The starting design was a 125-residue nanobody seated against the helices and connecting loops of an AlpA family transcriptional regulator from Oxalobacteraceae. The structures were modeled rather than measured, so every effect on binding is a prediction.

Target: MKEHVMTTTRKFLRLPAVIEATGWSRATVWRKVKAGILPAPIPIGPKSVAWDAAEIAQWQQRCIDASRSIT

Starting nanobody: EVQLVESGGGLVQPGGSLRLSCAASGVTSSINAMGWFRQAPGKGREFVATHSGVKLDGRTNYADSVKGRFTISRDNAGNSVYLQMNSLRAEDTAVYYCLFSQLLPGRPFDFADYWGQGTQVTVSS

This is the structural model for those sequences.
């Protein structure tokens, strides 16, 4: 049985969690957002952004699957 | 190796339009993105617009300074990107660089960036 775990409450990740999830430096995270590689964050306040955790997880899975399929 | 060929720059009056093109060859990954950055004399390279490949999420993003005036698009194959620039202003004067980023084989987060040589856009009366 294949299932996805979805909630109606969105979990947000702040920059430190994204750094940990990618293994990238802070500068690299921003460079990859601007390159269109990493999903862009959502504004959550006047000087505050966060990433949708589900989007980051799906992005990670796409990259993992592709890295294993590249020959 | 990836090579990028940009075209479409030129001299235009304020309020005018230009369309930039960038064609990538040597693409090896469907996990990629293309976009545009620009650099005015004496300034750092500034983000303009990006278009993620369909295998990522197919989304577009724009710098606030160009929203509503510039439109980024990709061809069906995903190897060319275009920037339609309308309502141009003097402050849009810069060298515009195409960026192509793709996943390298073997590691899930190992991306390479490739830059074009740049095309000059000059907006002057």
């Amino acid at each position: 049985m294949k299932e996805h775990v979805m909630t109606t409450t969105r979990k947000f990740l702040r920059l430190p969690a994204v750094i940990e999830a990618t293994g990238w430096s802070r500068a690299t995270v921003w460079r990859k957002v601007k390159a269109g590689i990493l999903p862009a964050p959502i504004p959550i306040g006047p000087k505050s952004v966060a990433w949708d955790a589900a989007e980051i997880a799906q992005w990670q899975q796409r990259c993992i699957d592709a890295s294993r399929s590249i020959t | 190796e990836v090579q990028l060929v940009e075209s479409g720059g030129g001299l235009v009056q304020p309020g005018g339009s230009l369309r930039l093109s960038c064609a990538a060859s040597g693409v090896t990954s469907s996990i990629n993105a293309m976009g545009w950055f620009r650099q005015a004399p004496g300034k750092g390279r500034e983000f303009v617009a990006t278009h993620s490949g369909v295998k990522l999420d197919g989304r577009t993003n724009y710098a606030d300074s160009v929203k509503g005036r510039f439109t980024i698009s990709r061809d069906n194959a995903g190897n060319s990107v275009y920037l339609q620039m309308n309502s141009l202003r003097a402050e849009d004067t810069a060298v515009y660089y195409c960026l192509f980023s793709q996943l390298l084989p073997g590691r899930p987060f190992d991306f390479a960036d490739y830059w074009g040589q740049g095309t000059q856009v000059t907006v002057s009366s």

Numbering is sequential along each chain, not by an antibody scheme. The nanobody's CDR3 laid Phe109 and Phe111 against a largely hydrophobic target patch around Trp24 and Cys63, while its Asp113 paired with the target's Lys32. CDR2 hydrogen-bonded to the target backbone at Ala35 and Gly36, and framework Phe37 and Phe47 flanked the target's Lys34. Below, mutated residues are always the nanobody's, and the residues they touch are the target's.

The first variant changed Arg107 to Gly in CDR3, where the arginine only grazed Ser67. It was predicted to bind better and became the baseline. Glycine made the same marginal contact, so the benefit may have come from backbone freedom or from removing a positive charge.

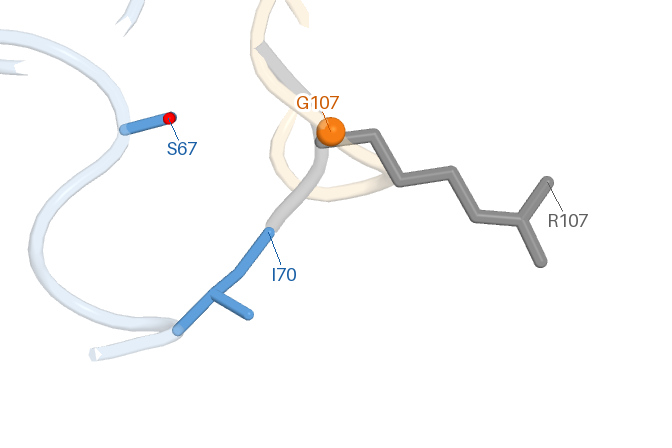
Arg107 to Gly near the target's Ser67 and Ile70, with the old side chain gray, the new one orange and target residues blue. In every panel, a dashed line is a polar contact in that particular model; the text goes by what most predictions agree on, which may be fewer bonds.

The next variant combined Leu103 to Val and Asp113 to Pro in CDR3. The leucine lay against Ala66 and Ser67, and the aspartate formed a salt bridge with Lys32. Under these mutations, the predicted interaction was strongly disfavored. No reliable pose emerged. Valine has less reach, and proline removes the charge and constrains the backbone, so either could have been responsible.

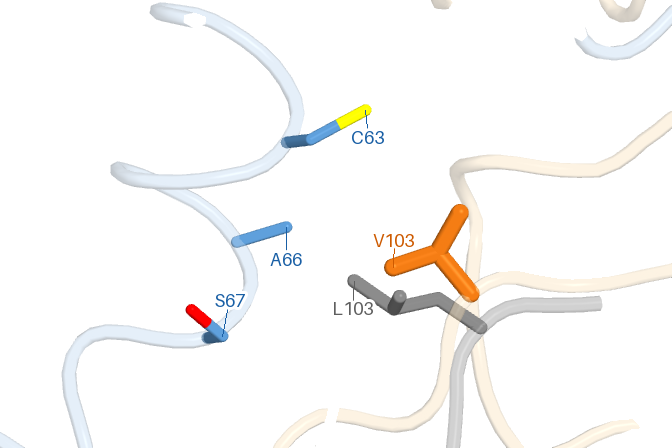
Leu103 to Val, overlaid on the earlier pose, beside the target's Cys63, Ala66 and Ser67.

Lys55 to Leu and Leu56 to Ile in CDR2 came together with Phe109 to Tyr. Both CDR2 residues had backbone hydrogen bonds with Arg62, Leu56 also touched Ile37, and Phe109 nestled among Thr22, Trp24, Trp59, Gln60 and Cys63. The baseline was roughly matched in predicted binding and was kept. Leu55 reached Ile37 and Trp59, Ile56 shifted to Leu38 and Pro39, and Tyr109 hydrogen-bonded to Gln60. The nanobody's Asp57 gained a salt bridge with Arg62, but its Phe111 lost Trp24, so gains and losses may have canceled.

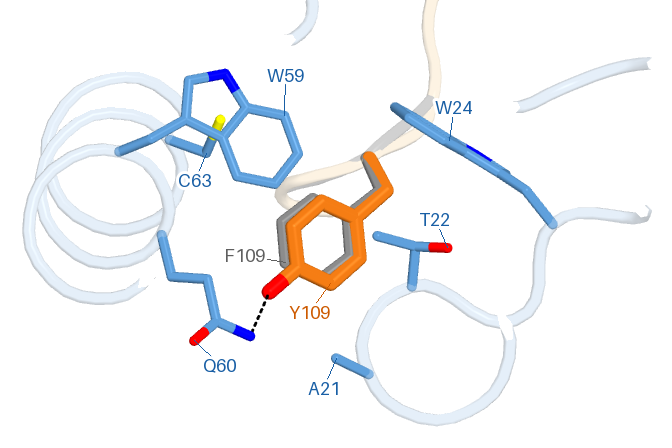
Phe109 to Tyr among the target's Thr22, Trp24, Trp59, Gln60 and Cys63.

Asp113 to Lys reversed the charge facing Lys32. With this mutation, the nanobody was predicted to bind far worse. The salt bridge disappeared and the lysine merely brushed Arg31, probably because this basic stretch of helix repels another positive charge.

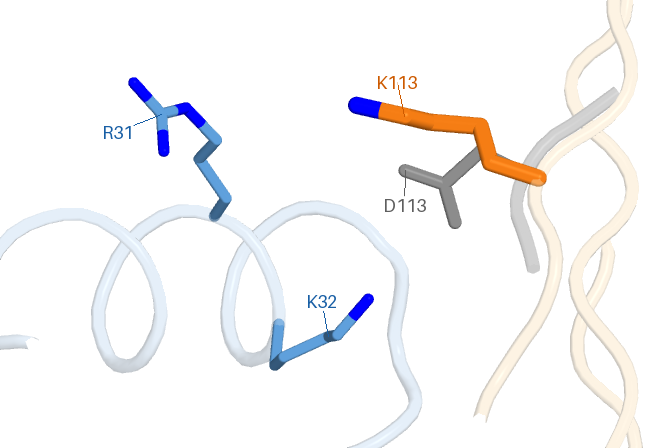
Asp113 to Lys beside the target's Arg31 and Lys32.

Leu56 to Ile was then paired with Asp57 to Ser. The leucine touched Ile37 and Arg62, while the aspartate skimmed Pro39 and Arg62. The modeled interaction was disfavored. Ile56 kept the leucine's contacts, but Ser57 found no steady partner and the nanobody's Thr50 stopped packing against Gly36. Losing an acid near Arg62 was a plausible cause, though it was not tested alone.

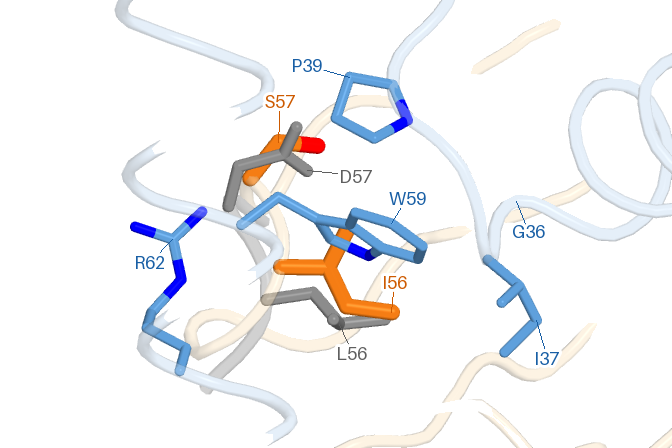
Leu56 to Ile and Asp57 to Ser near the target's Ile37, Pro39 and Arg62.

Ala33 to Leu enlarged a CDR1 residue that rested on Gly36 and Ile37. The baseline remained by far the better predicted binder. The variant had no dependable pose, suggesting that the target loop came too close to leave room for leucine.

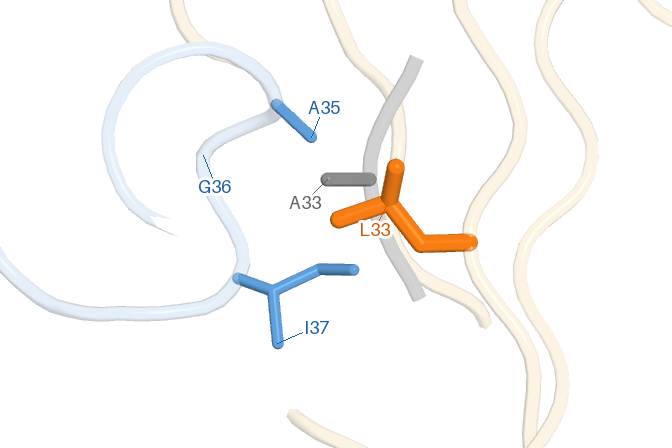
Ala33 to Leu against the target's Ala35, Gly36 and Ile37.

Lys55 to Glu was tried with Leu104 to Ile. The lysine bonded to Arg62 through the backbone, and the CDR3 leucine had no consistent contact. This variant was predicted to bind better and became the baseline. The new glutamate kept the backbone bond, and Ile104 lightly touched Ile70. The nanobody's Asp57 gained a salt bridge with Arg62, while its Leu56 lost a backbone bond there. A more acidic CDR2 may have suited that arginine, but the two mutations could not be separated.

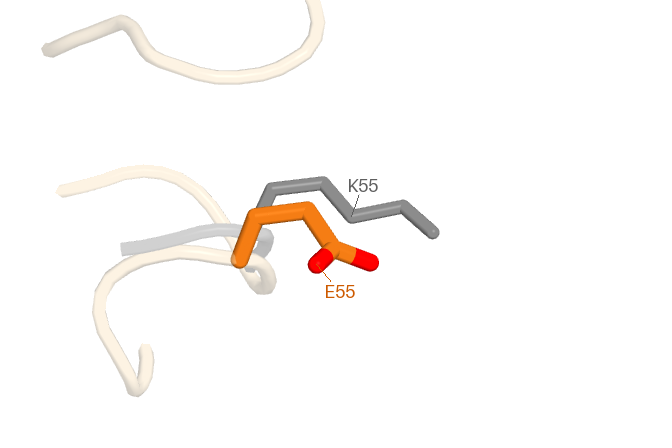
Lys55 to Glu, with no target residue close enough to be drawn.

Phe109 to Leu removed the ring from the patch around Trp24 and Trp59. Predicted binding was essentially unaffected, and the baseline stayed. Leucine gave up Gln60, Cys63 and a backbone bond to Trp24, yet still covered Thr22 and both tryptophans. Hydrophobic cover apparently mattered more than aromaticity.

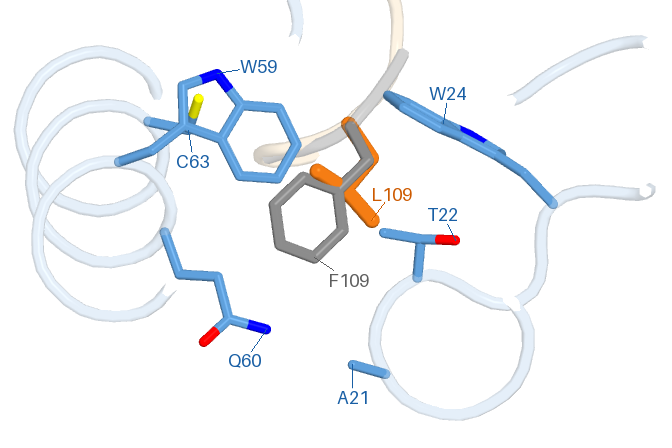
Phe109 to Leu among the target's Thr22, Trp24, Trp59, Gln60 and Cys63.

Phe109 to Asn put a small polar group into the same patch. Here the baseline was predicted to be the better binder. Asparagine hydrogen-bonded to the Thr22 backbone and kept the backbone bond to Trp24, but packed only against Trp24, and the nanobody's Thr50 lost its bond to Gly36. Polar bonds seemed a poor exchange for covering Trp59.

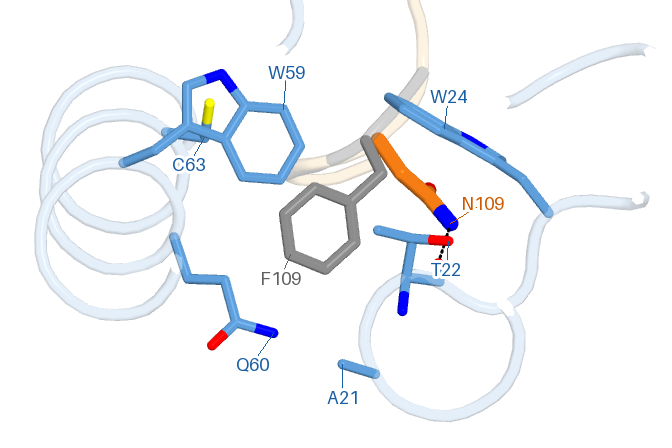
Phe109 to Asn among the target's Thr22, Trp24, Trp59, Gln60 and Cys63.

Gly107 to Arg restored the original residue where glycine just reached Ser67. The nanobody was then expected to bind far worse. Arginine's own contact was equally faint, but distant contacts rearranged around the target's Lys34 to Gly36, with the nanobody's Ala33 losing Gly36 and its Phe37 losing Lys34. Local contacts did not explain the drop, which may have reflected a change in how the whole nanobody sat.

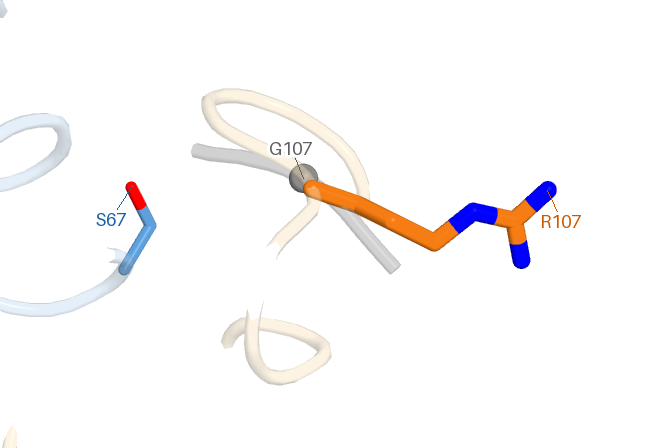
Gly107 to Arg beside the target's Ser67.

Ser101 to Gly and Pro108 to Val altered two CDR3 residues, the serine lying on Ile37 and the proline on Cys63 and Ile64. The predicted interaction was heavily disfavored. No convincing pose was found. Adding a glycine and removing a proline could each have loosened the loop.

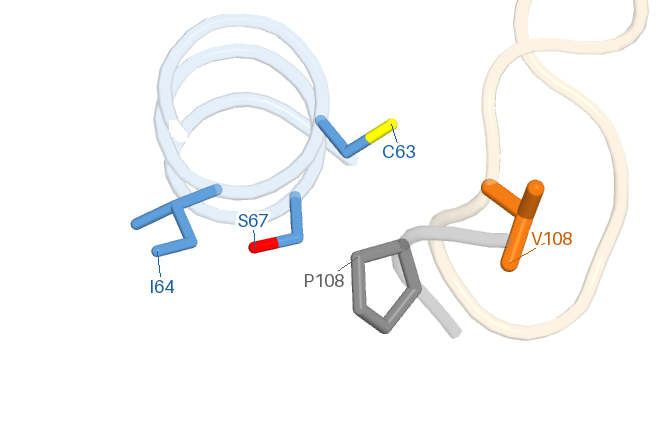
Pro108 to Val beside the target's Cys63, Ile64 and Ser67.

Another CDR3 variant combined Leu103 to Phe, Ile104 to Leu and Ala112 to Glu. Leu103 spanned Ala66, Ser67 and Ile70, Ile104 grazed Ile70, and Ala112 had no regular partner. In predicted binding, the baseline stayed far ahead. The variant could not be placed with confidence. Phenylalanine may have crowded the helix, although the other mutations could also have contributed.

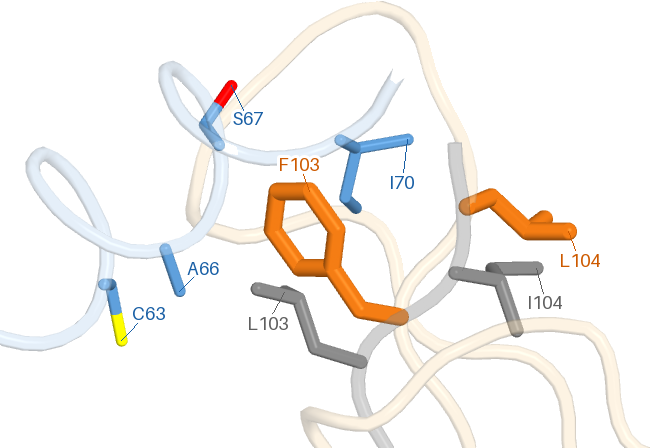
Leu103 to Phe and Ile104 to Leu along the target's Cys63, Ala66, Ser67 and Ile70.

Ile31 to Thr, Pro108 to Leu and Phe111 to Arg came next. Ile31, in CDR1, touched Arg62 and Ala66, Pro108 touched Cys63 and Ile64, and Phe111 sat among Trp24, Ile37 and Cys63. With these mutations, binding was predicted to be much worse. The pose was unresolved. Burying arginine in a hydrophobic site would be costly, but no single mutation could be blamed.

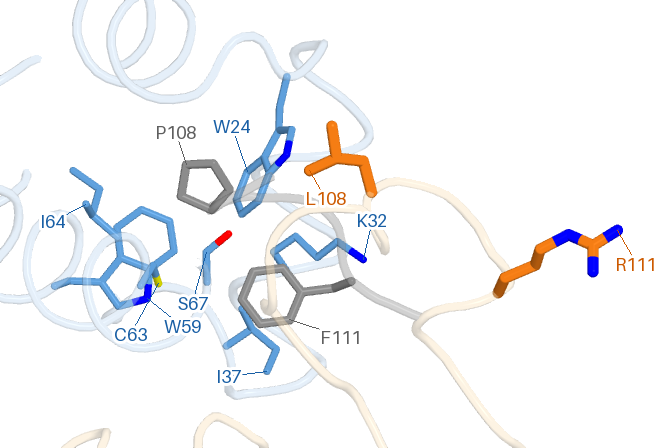
Phe111 to Arg and Pro108 to Leu, overlaid on the earlier pose, near the target's Trp24, Ile37, Cys63 and Ile64.

Ile31 to Met, Leu56 to Val and Asp113 to Glu changed residues resting, respectively, on Arg62 and Ala66, on Ile37, and on Lys32. The predicted interaction was favored, and this variant became the baseline. Met31 additionally reached Cys63, Val56 kept Ile37 and recovered the backbone bond to Arg62, and Glu113 preserved the salt bridge. The nanobody's Asp57 lost its bridge to Arg62. Methionine's reach or valine's compact fit may have helped.

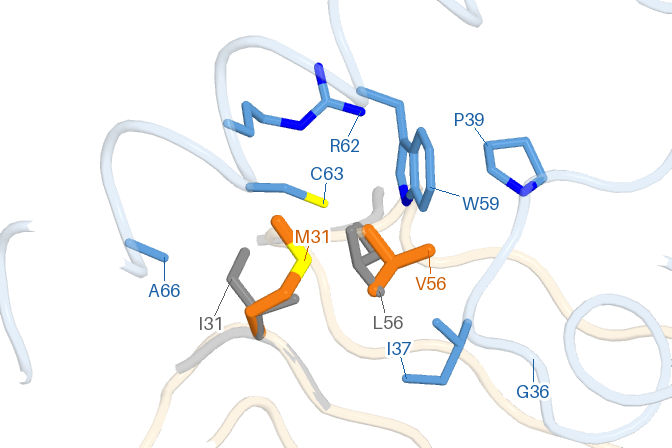
Ile31 to Met and Leu56 to Val near the target's Ile37, Arg62, Cys63 and Ala66.

Ser101 to Arg, at the Ile37 contact, was combined with Phe109 to Tyr in the tryptophan patch. The baseline was the far stronger predicted binder. No trustworthy pose resulted. Since tyrosine had been accommodated in another combination, the bulky, charged arginine was the likelier cause.

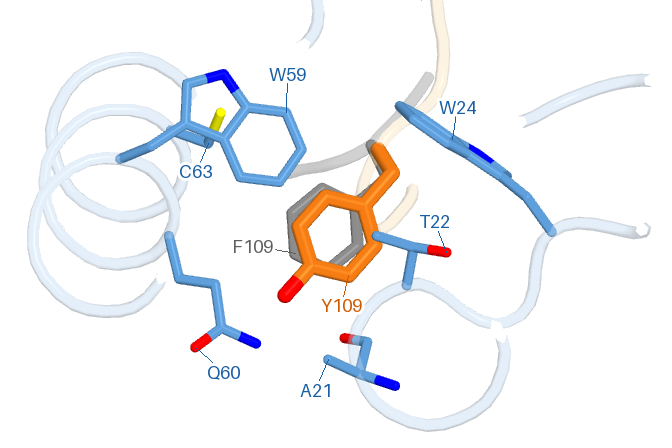
Phe109 to Tyr, overlaid on the earlier pose, among the target's Thr22, Trp24, Trp59, Gln60 and Cys63.

Glu113 to Asp shortened the acid paired with Lys32. The nanobody was predicted to bind about equally well, so glutamate stayed. Aspartate kept the salt bridge, suggesting that charge mattered more than length and that the preceding gain came from position 31, position 56 or both.

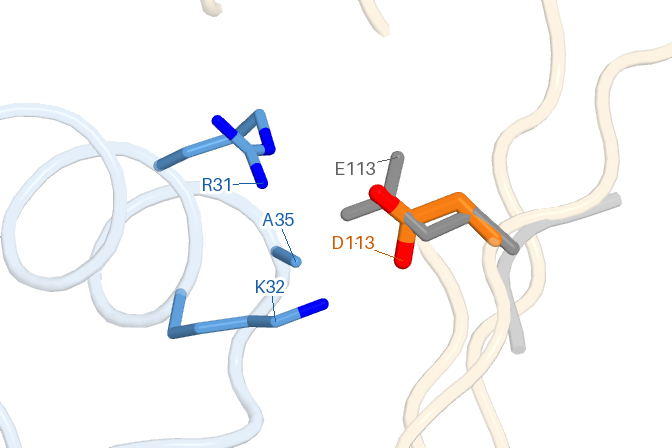
Glu113 to Asp beside the target's Arg31, Lys32 and Ala35.

The best design carried Ile31 to Met, Lys55 to Glu, Leu56 to Val, Leu104 to Ile, Arg107 to Gly and Asp113 to Glu. It had a confidently modeled interface and was predicted to bind far better than the start.

Final nanobody: EVQLVESGGGLVQPGGSLRLSCAASGVTSSMNAMGWFRQAPGKGREFVATHSGVEVDGRTNYADSVKGRFTISRDNAGNSVYLQMNSLRAEDTAVYYCLFSQLIPGGPFDFAEYWGQGTQVTVSS

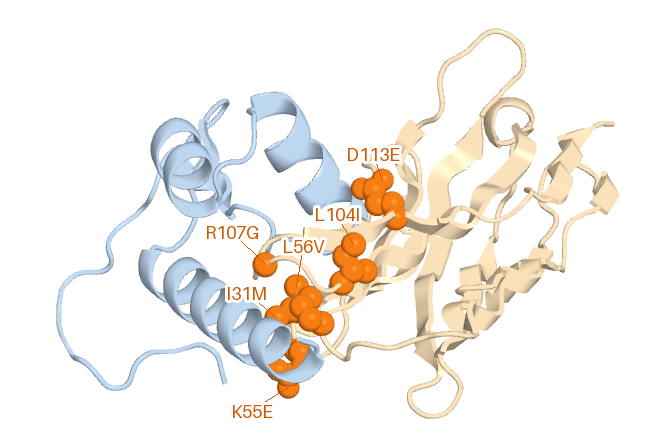
The final complex, with the target pale blue, the nanobody pale orange and the side chains that differ from the start as orange spheres.

The predictions favored hydrophobic cover over the target's Trp24, Ile37, Trp59 and Cys63, supplied by phenylalanine or leucine at nanobody position 109 together with Phe111. They also favored either acid at 113 facing the target's Lys32, a small residue at 33 and glycine at 107. In the best design, the nanobody's Met31, Leu103 and Pro108 lined the target helix from Arg62 to Ile70, while its CDR2 bonded to the backbone at Ala35 and Gly36 and set Val56 against Ile37. The clearest things to avoid on the nanobody were added bulk at 33, a small polar residue at 109, arginine at 107 and positive charge at 113. Changes at 101, 103, 108 and 111 also fared badly, but only in combinations, so those warnings were less certain.